Fitting a helical minibinder to an archaeal phasin domain

One tyrosine stands out in the site we are looking at, a lone aromatic ring among methionines, leucines and charged side chains. It belongs to our target, a largely helical phasin domain-containing protein from Archaea.

Here is the target: MDDKELRSIAEKYAEQVAKMASEAGQVLDRTMAAMDASARQAYEEITRGSRPHTEEMKKLAKDIVGEIKNDIPRMRSELKELESKARQKLRNLQGK

And here is the starting binder, 85 residues in two helices: SRKKELKRITAEIDFEIIMSMAEMWEKMRSKQQRRLQKIVEKAGPGSEAYIKLEKFLEKIDKEVEEFIEKQLKRAKEKLKKAEKE

Computed backbone of the complex, before any changes:
Amino acid sequence: MDDKELRSIAEKYAEQVAKMASEAGQVLDRTMAAMDASARQAYEEITRGSRPHTEEMKKLAKDIVGEIKNDIPRMRSELKELESKARQKLRNLQGK
Amino acid sequence: SRKKELKRITAEIDFEIIMSMAEMWEKMRSKQQRRLQKIVEKAGPGSEAYIKLEKFLEKIDKEVEEFIEKQLKRAKEKLKKAEKE
């Protein structure tokens, strides 16, 4: 197997890794969007209550929604890092 | 042969990536479930929001499990082919 053939196989494999990471990202996006929507609905149900302690519950719900929103870009970044690490391993196999 | 060894190495890389993805998923799911549980504790487990989340999580768990299982089968088949060559 010459270097050109090895590089072609490694590049084809890198495309497969990118596709796998993209598919995982789509599942993650649907999950996080649904959880964000459910958290907002729960926040609305809590805020319709007019009890004296409702203000603390409103703040807690708003903070939780914000934490979920912060997690989405972090998880996508971790998936991109996995893809990058796989590409580096493939470059190492092609010779350094 | 070099081709057989390359196939074995890529199957091992696939397995490592798949297991990392599964670990990330489990951590994320547990974290999000705990976060939403705090809200539901005030509204009760019978709230419409809690019921919708529980059903949605079951659907997503199936999709993630099927995705992971599919990728594991592909990696195992790749490894079997490399061992026979």

That tyrosine is the target's Y13, and the binder's T10, I13 and D14 gather around it. Every structure and every effect on binding you will see comes from computational prediction, with nothing measured. Each mutant is made from the best design so far, which we call the template.

We begin with K27->R in the binder's first helix and E48->K in its second. Relative to the template, this mutant is predicted to bind better. K27 has no stable partner, whereas arginine forms a salt bridge with the target's E78. E48 sits near the target's E45, and lysine removes that clash of charges while hardly making contact. Either could explain the gain, and both go into the template.

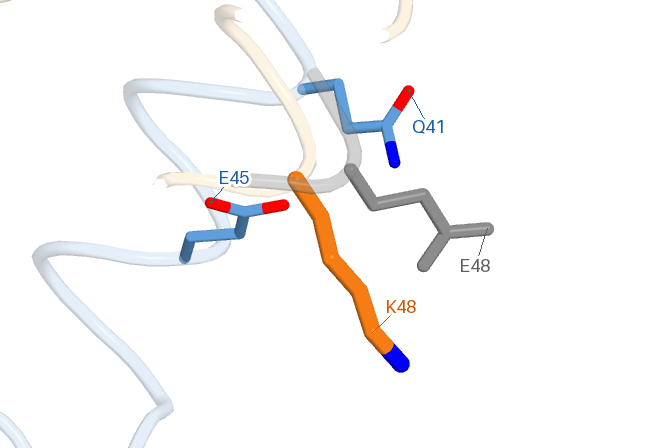
E48->K near the target's Q41 and E45, with the old side chain in gray, the new one in orange and target residues in blue. The close-ups each come from a single predicted structure, whose polar contacts are dashed; the description keeps to bonds found in a majority of the models.

Should M24->Q and L53->N be made, predicted recognition of the target deteriorates. In the first helix, M24 rests against the target's M75, E78 and L79, and in the second, L53 meets its M35 and S38. The mutant cannot be placed reliably. Polar amides may suit these spots poorly, but we cannot divide the blame.

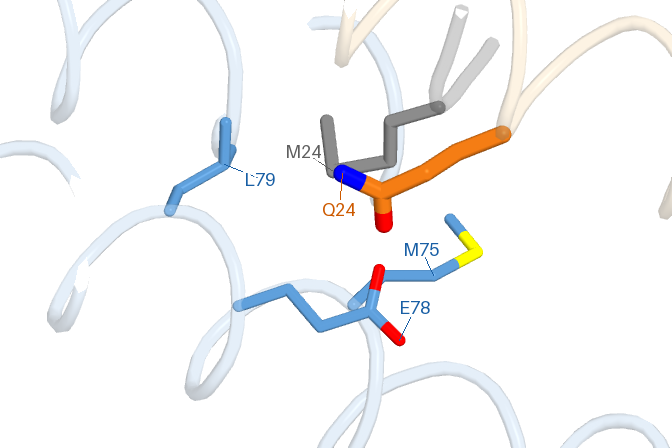
M24->Q beside the target's M75, E78 and L79.

If we try R35->N in the first helix, it should come out about level with the template. Arginine lies against the target's I64 and forms salt bridges with E67 and D71. Asparagine keeps I64 and hydrogen-bonds to E67, which may be compensation enough. The template keeps arginine.

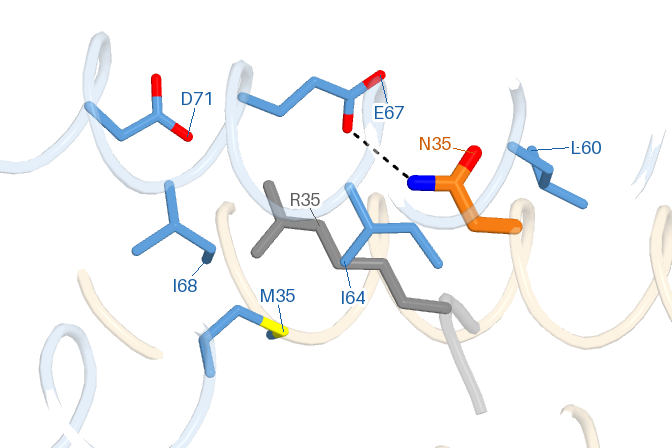
R35->N among target residues including I64, E67 and D71.

With M24->A and K31->M, both in the first helix, the modelled interface is likely worse than the template's. Alanine is too short to fill methionine's place by the target's M75 and L79. Losing lysine removes the charge paired with the target's D71, though also a repulsion from its R74. With no dependable pose, the cause stays open.

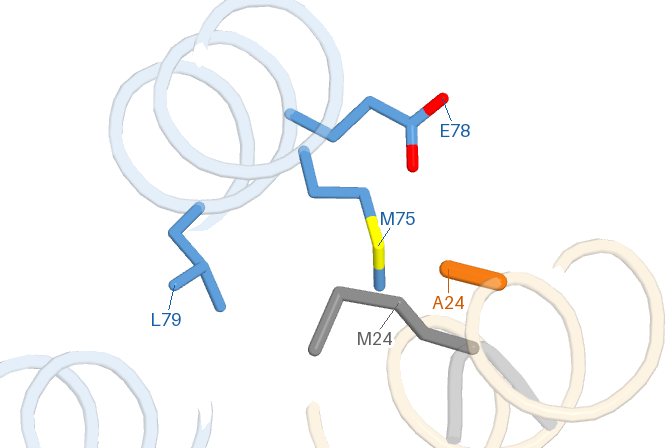
M24->A facing the target's M75, E78 and L79.

For K42->Q, late in the first helix, the binding outlook is likely neutral. Glutamine gives up lysine's salt bridge with the target's E56 but still lies against M57 and L60. That charge pair seems dispensable, and the template is unchanged.

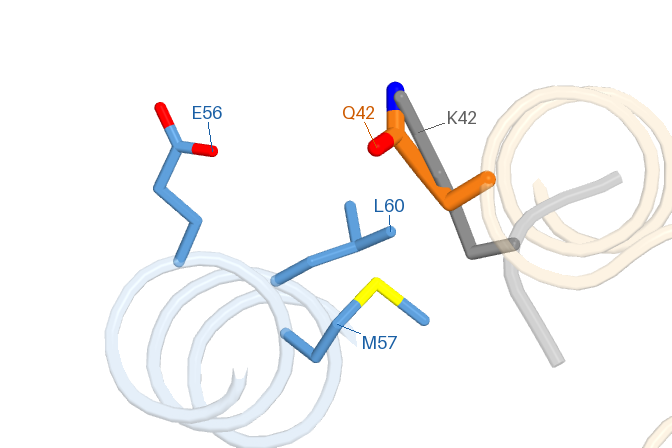
K42->Q with the target's E56, M57 and L60.

Now take M24->F by itself. Relative to the template, it is predicted to bind worse, and no trustworthy pose emerges. Phenylalanine is hydrophobic too, so that property alone appears insufficient. The space by the target's M75, E78 and L79 may need methionine's length and flexibility, which would also fit the glutamine and alanine mutants if polarity and short reach are penalized.

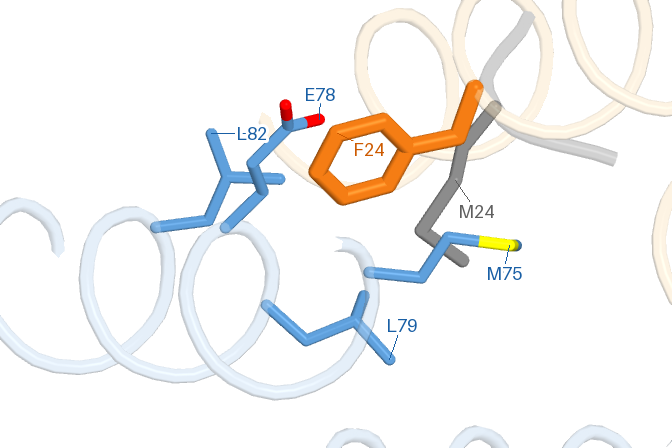
M24->F against the target's M75, E78, L79 and L82.

Should we make I60->E and K78->V in the second helix, recognition is expected to suffer. Glutamate still touches the target's T31, but brings a charge where isoleucine offers hydrocarbon. Valine cannot keep lysine's hydrogen bond to the target's Q16. Either could be the cost, and we take neither.

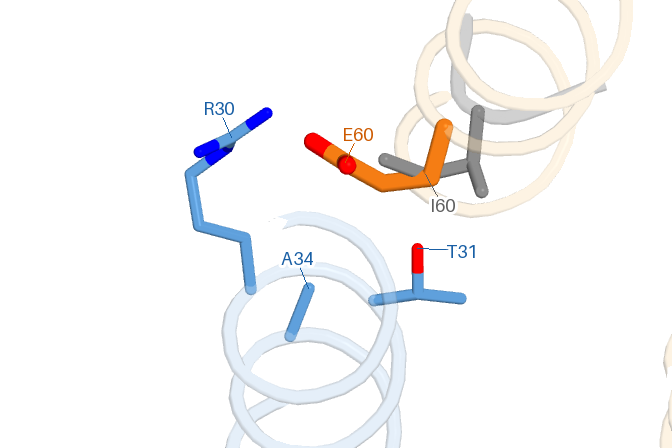
I60->E near the target's R30, T31 and A34.

If F56->L is tested in the same helix, the prediction puts it roughly even with the template. Phenylalanine touches the target's A34, and leucine touches both A34 and M35. The ring looks unnecessary, though this swap earns no place in the template.

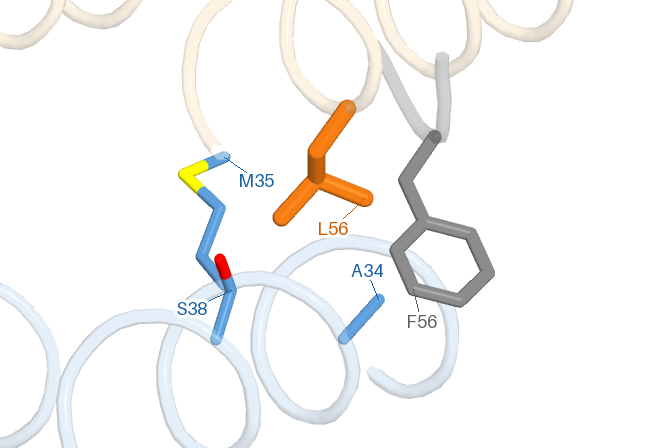
F56->L beside the target's A34, M35 and S38.

Next come E5->K, near the binder's N-terminus, and F56->T. The computed interface is far better than the template's. Position 5 has no lasting target contact with either side chain. Threonine keeps A34, adds the target's M35 and S38, and hydrogen-bonds to that serine. A small hydroxyl-bearing residue plausibly suits this spot, but lysine could also help through overall charge. We carry both forward.

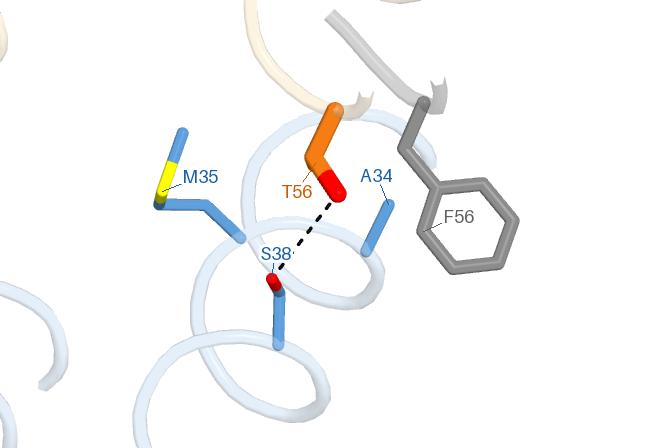
F56->T with the target's A34, M35 and S38.

For I60->V, the predicted binding outlook is about neutral. Valine is one carbon smaller and meets the same target residues, T31 and M35, so a branched hydrophobic side chain of either size seems to serve. Isoleucine stays.

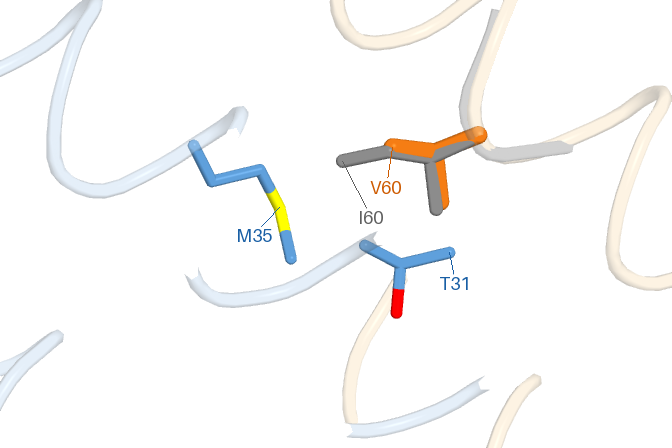
I60->V facing the target's T31 and M35.

Now we combine R27->H and R35->M. Relative to the template, the pair is predicted to bind far worse. Histidine loses the salt bridge to the target's E78 and only grazes M75. Methionine loses the bridges to E67 and D71 and lies against the target's M35, S38, A39 and I64 in an altered pose. Since asparagine is tolerated at 35, lost charge there is unlikely to be the whole story.

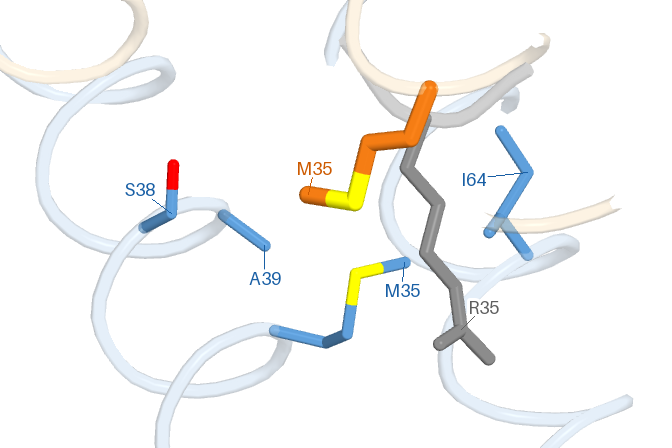
R35->M by the target's M35, S38, A39 and I64, with the old binder superimposed on the new pose.

Should I13->S be made in the first helix, modelled recognition declines. Isoleucine spans the target's Y13, A86 and K89. Serine stays with Y13 and even hydrogen-bonds to it, but loses the others. Apparently that bond cannot pay for the missing hydrophobic bulk.

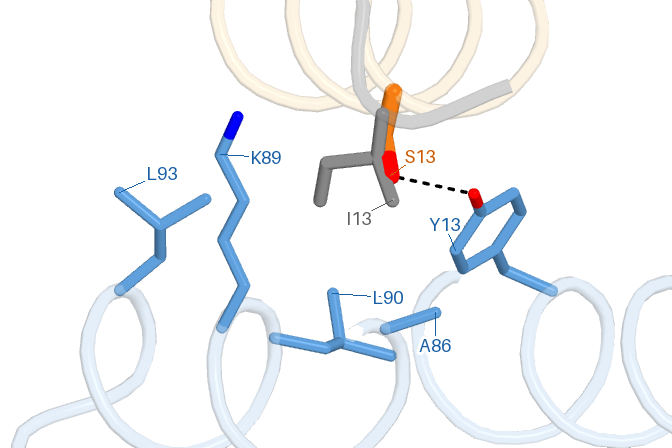
I13->S among target residues including Y13, A86 and K89.

If K42->Q is tested on our present template, it should again finish about level. Glutamine keeps contact with the target's E56 and M57 without the salt bridge, which supports our earlier reading. We retain lysine.

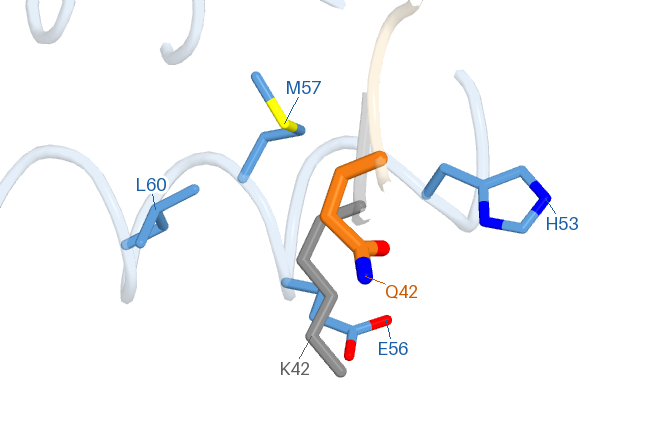
K42->Q near the target's H53, E56, M57 and L60.

With W25->Q, midway along the first helix, the predicted interface is far worse than the template's. Tryptophan covers the target's A24, V27 and M75, while glutamine finds no persistent partner. This mutation comes alone, and it suggests that a broad nonpolar surface here is central to the fit.

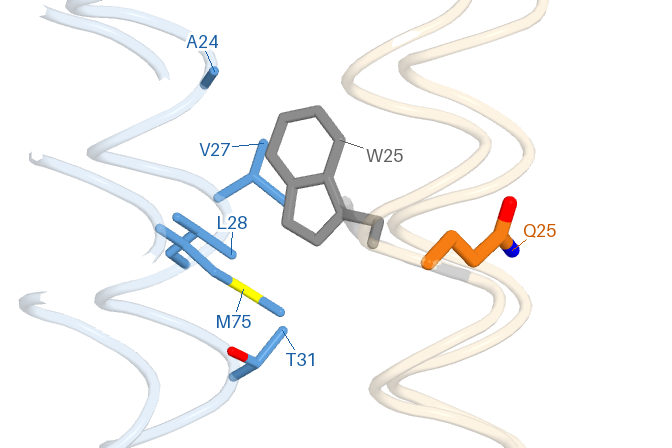
W25->Q opposite the target's A24, V27, L28, T31 and M75.

For K38->R, farther along that helix, the computed binding outlook is positive. Lysine rests on the target's L60. Arginine keeps that contact and adds a salt bridge to E67, presumably thanks to its longer reach and broad charged tip. It joins the template.

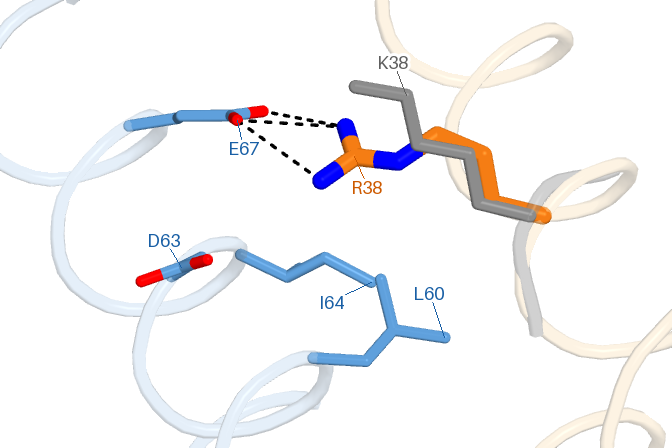
K38->R with the target's L60, D63, I64 and E67.

Consider R35->V together with F67->I in the binder's second helix. Relative to the template, this mutant is predicted to bind far worse. Valine touches the target's M35 and I64 but offers nothing to its E67 and D71. Isoleucine gives up the ring's contacts with the target's E23, A24 and V27. Both losses are plausible causes, and we cannot separate them.

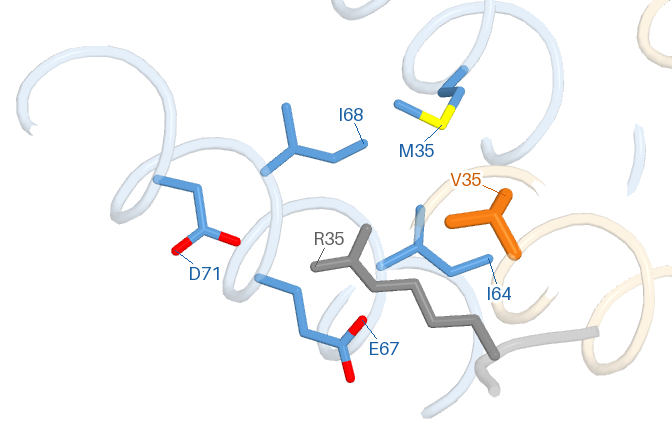
R35->V among the target's M35, I64, E67, I68 and D71.

Should I17->M be made in the first helix, predicted recognition improves. Isoleucine touches the target's A86, whereas methionine reaches its V17, M20, A21 and E83. The longer, unbranched chain seems to fit better between these target helices, and we keep it.

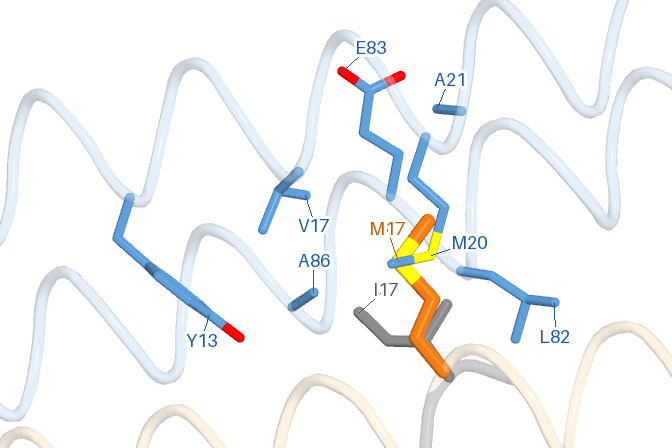
I17->M surrounded by target residues including V17, M20, A21, E83 and A86.

That gives us the best design of the run, carrying E5->K, I17->M, K27->R, K38->R, E48->K and F56->T. It is predicted to bind far better than the starting binder, with a confidently modelled interface.

Here is its sequence: SRKKKLKRITAEIDFEMIMSMAEMWERMRSKQQRRLQRIVEKAGPGSKAYIKLEKTLEKIDKEVEEFIEKQLKRAKEKLKKAEKE

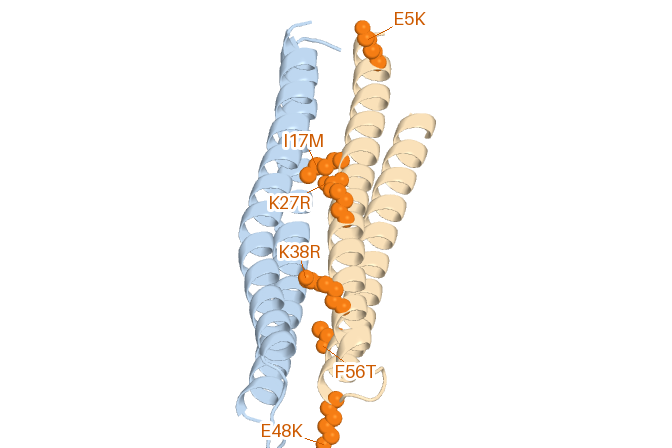
The whole final complex, with the target in pale blue, the binder in pale orange and side chains that differ from the start as orange spheres.

So what does this target want? The predictions favor a long hydrophobic stripe on the binder's first helix: isoleucine at 13 by the target's A86 and K89, methionine at 17 reaching V17 and M20, methionine at 24 against M75, and tryptophan at 25 over V27 and L28. These positions have the clearest evidence, because each is tested alone.

Beside that stripe, the predictions favor positive charges facing the target's acidic residues, with arginine at 38 for E67 and, less certainly, at 27 for E78. Position 35 accepts arginine or asparagine, and 42 accepts lysine or glutamine. On the second helix, isoleucine or valine serves at 60. Threonine at 56 and phenylalanine at 67 look useful, though neither is isolated, and the threonine's hydrogen bond is absent from the final model.

The predictions argue against small or polar replacements in the stripe, and against a rigid ring at 24. With the doubt that paired mutations leave, they also discourage a purely hydrophobic residue at 35, and acidic side chains at 60 or at 48, next to the target's E45.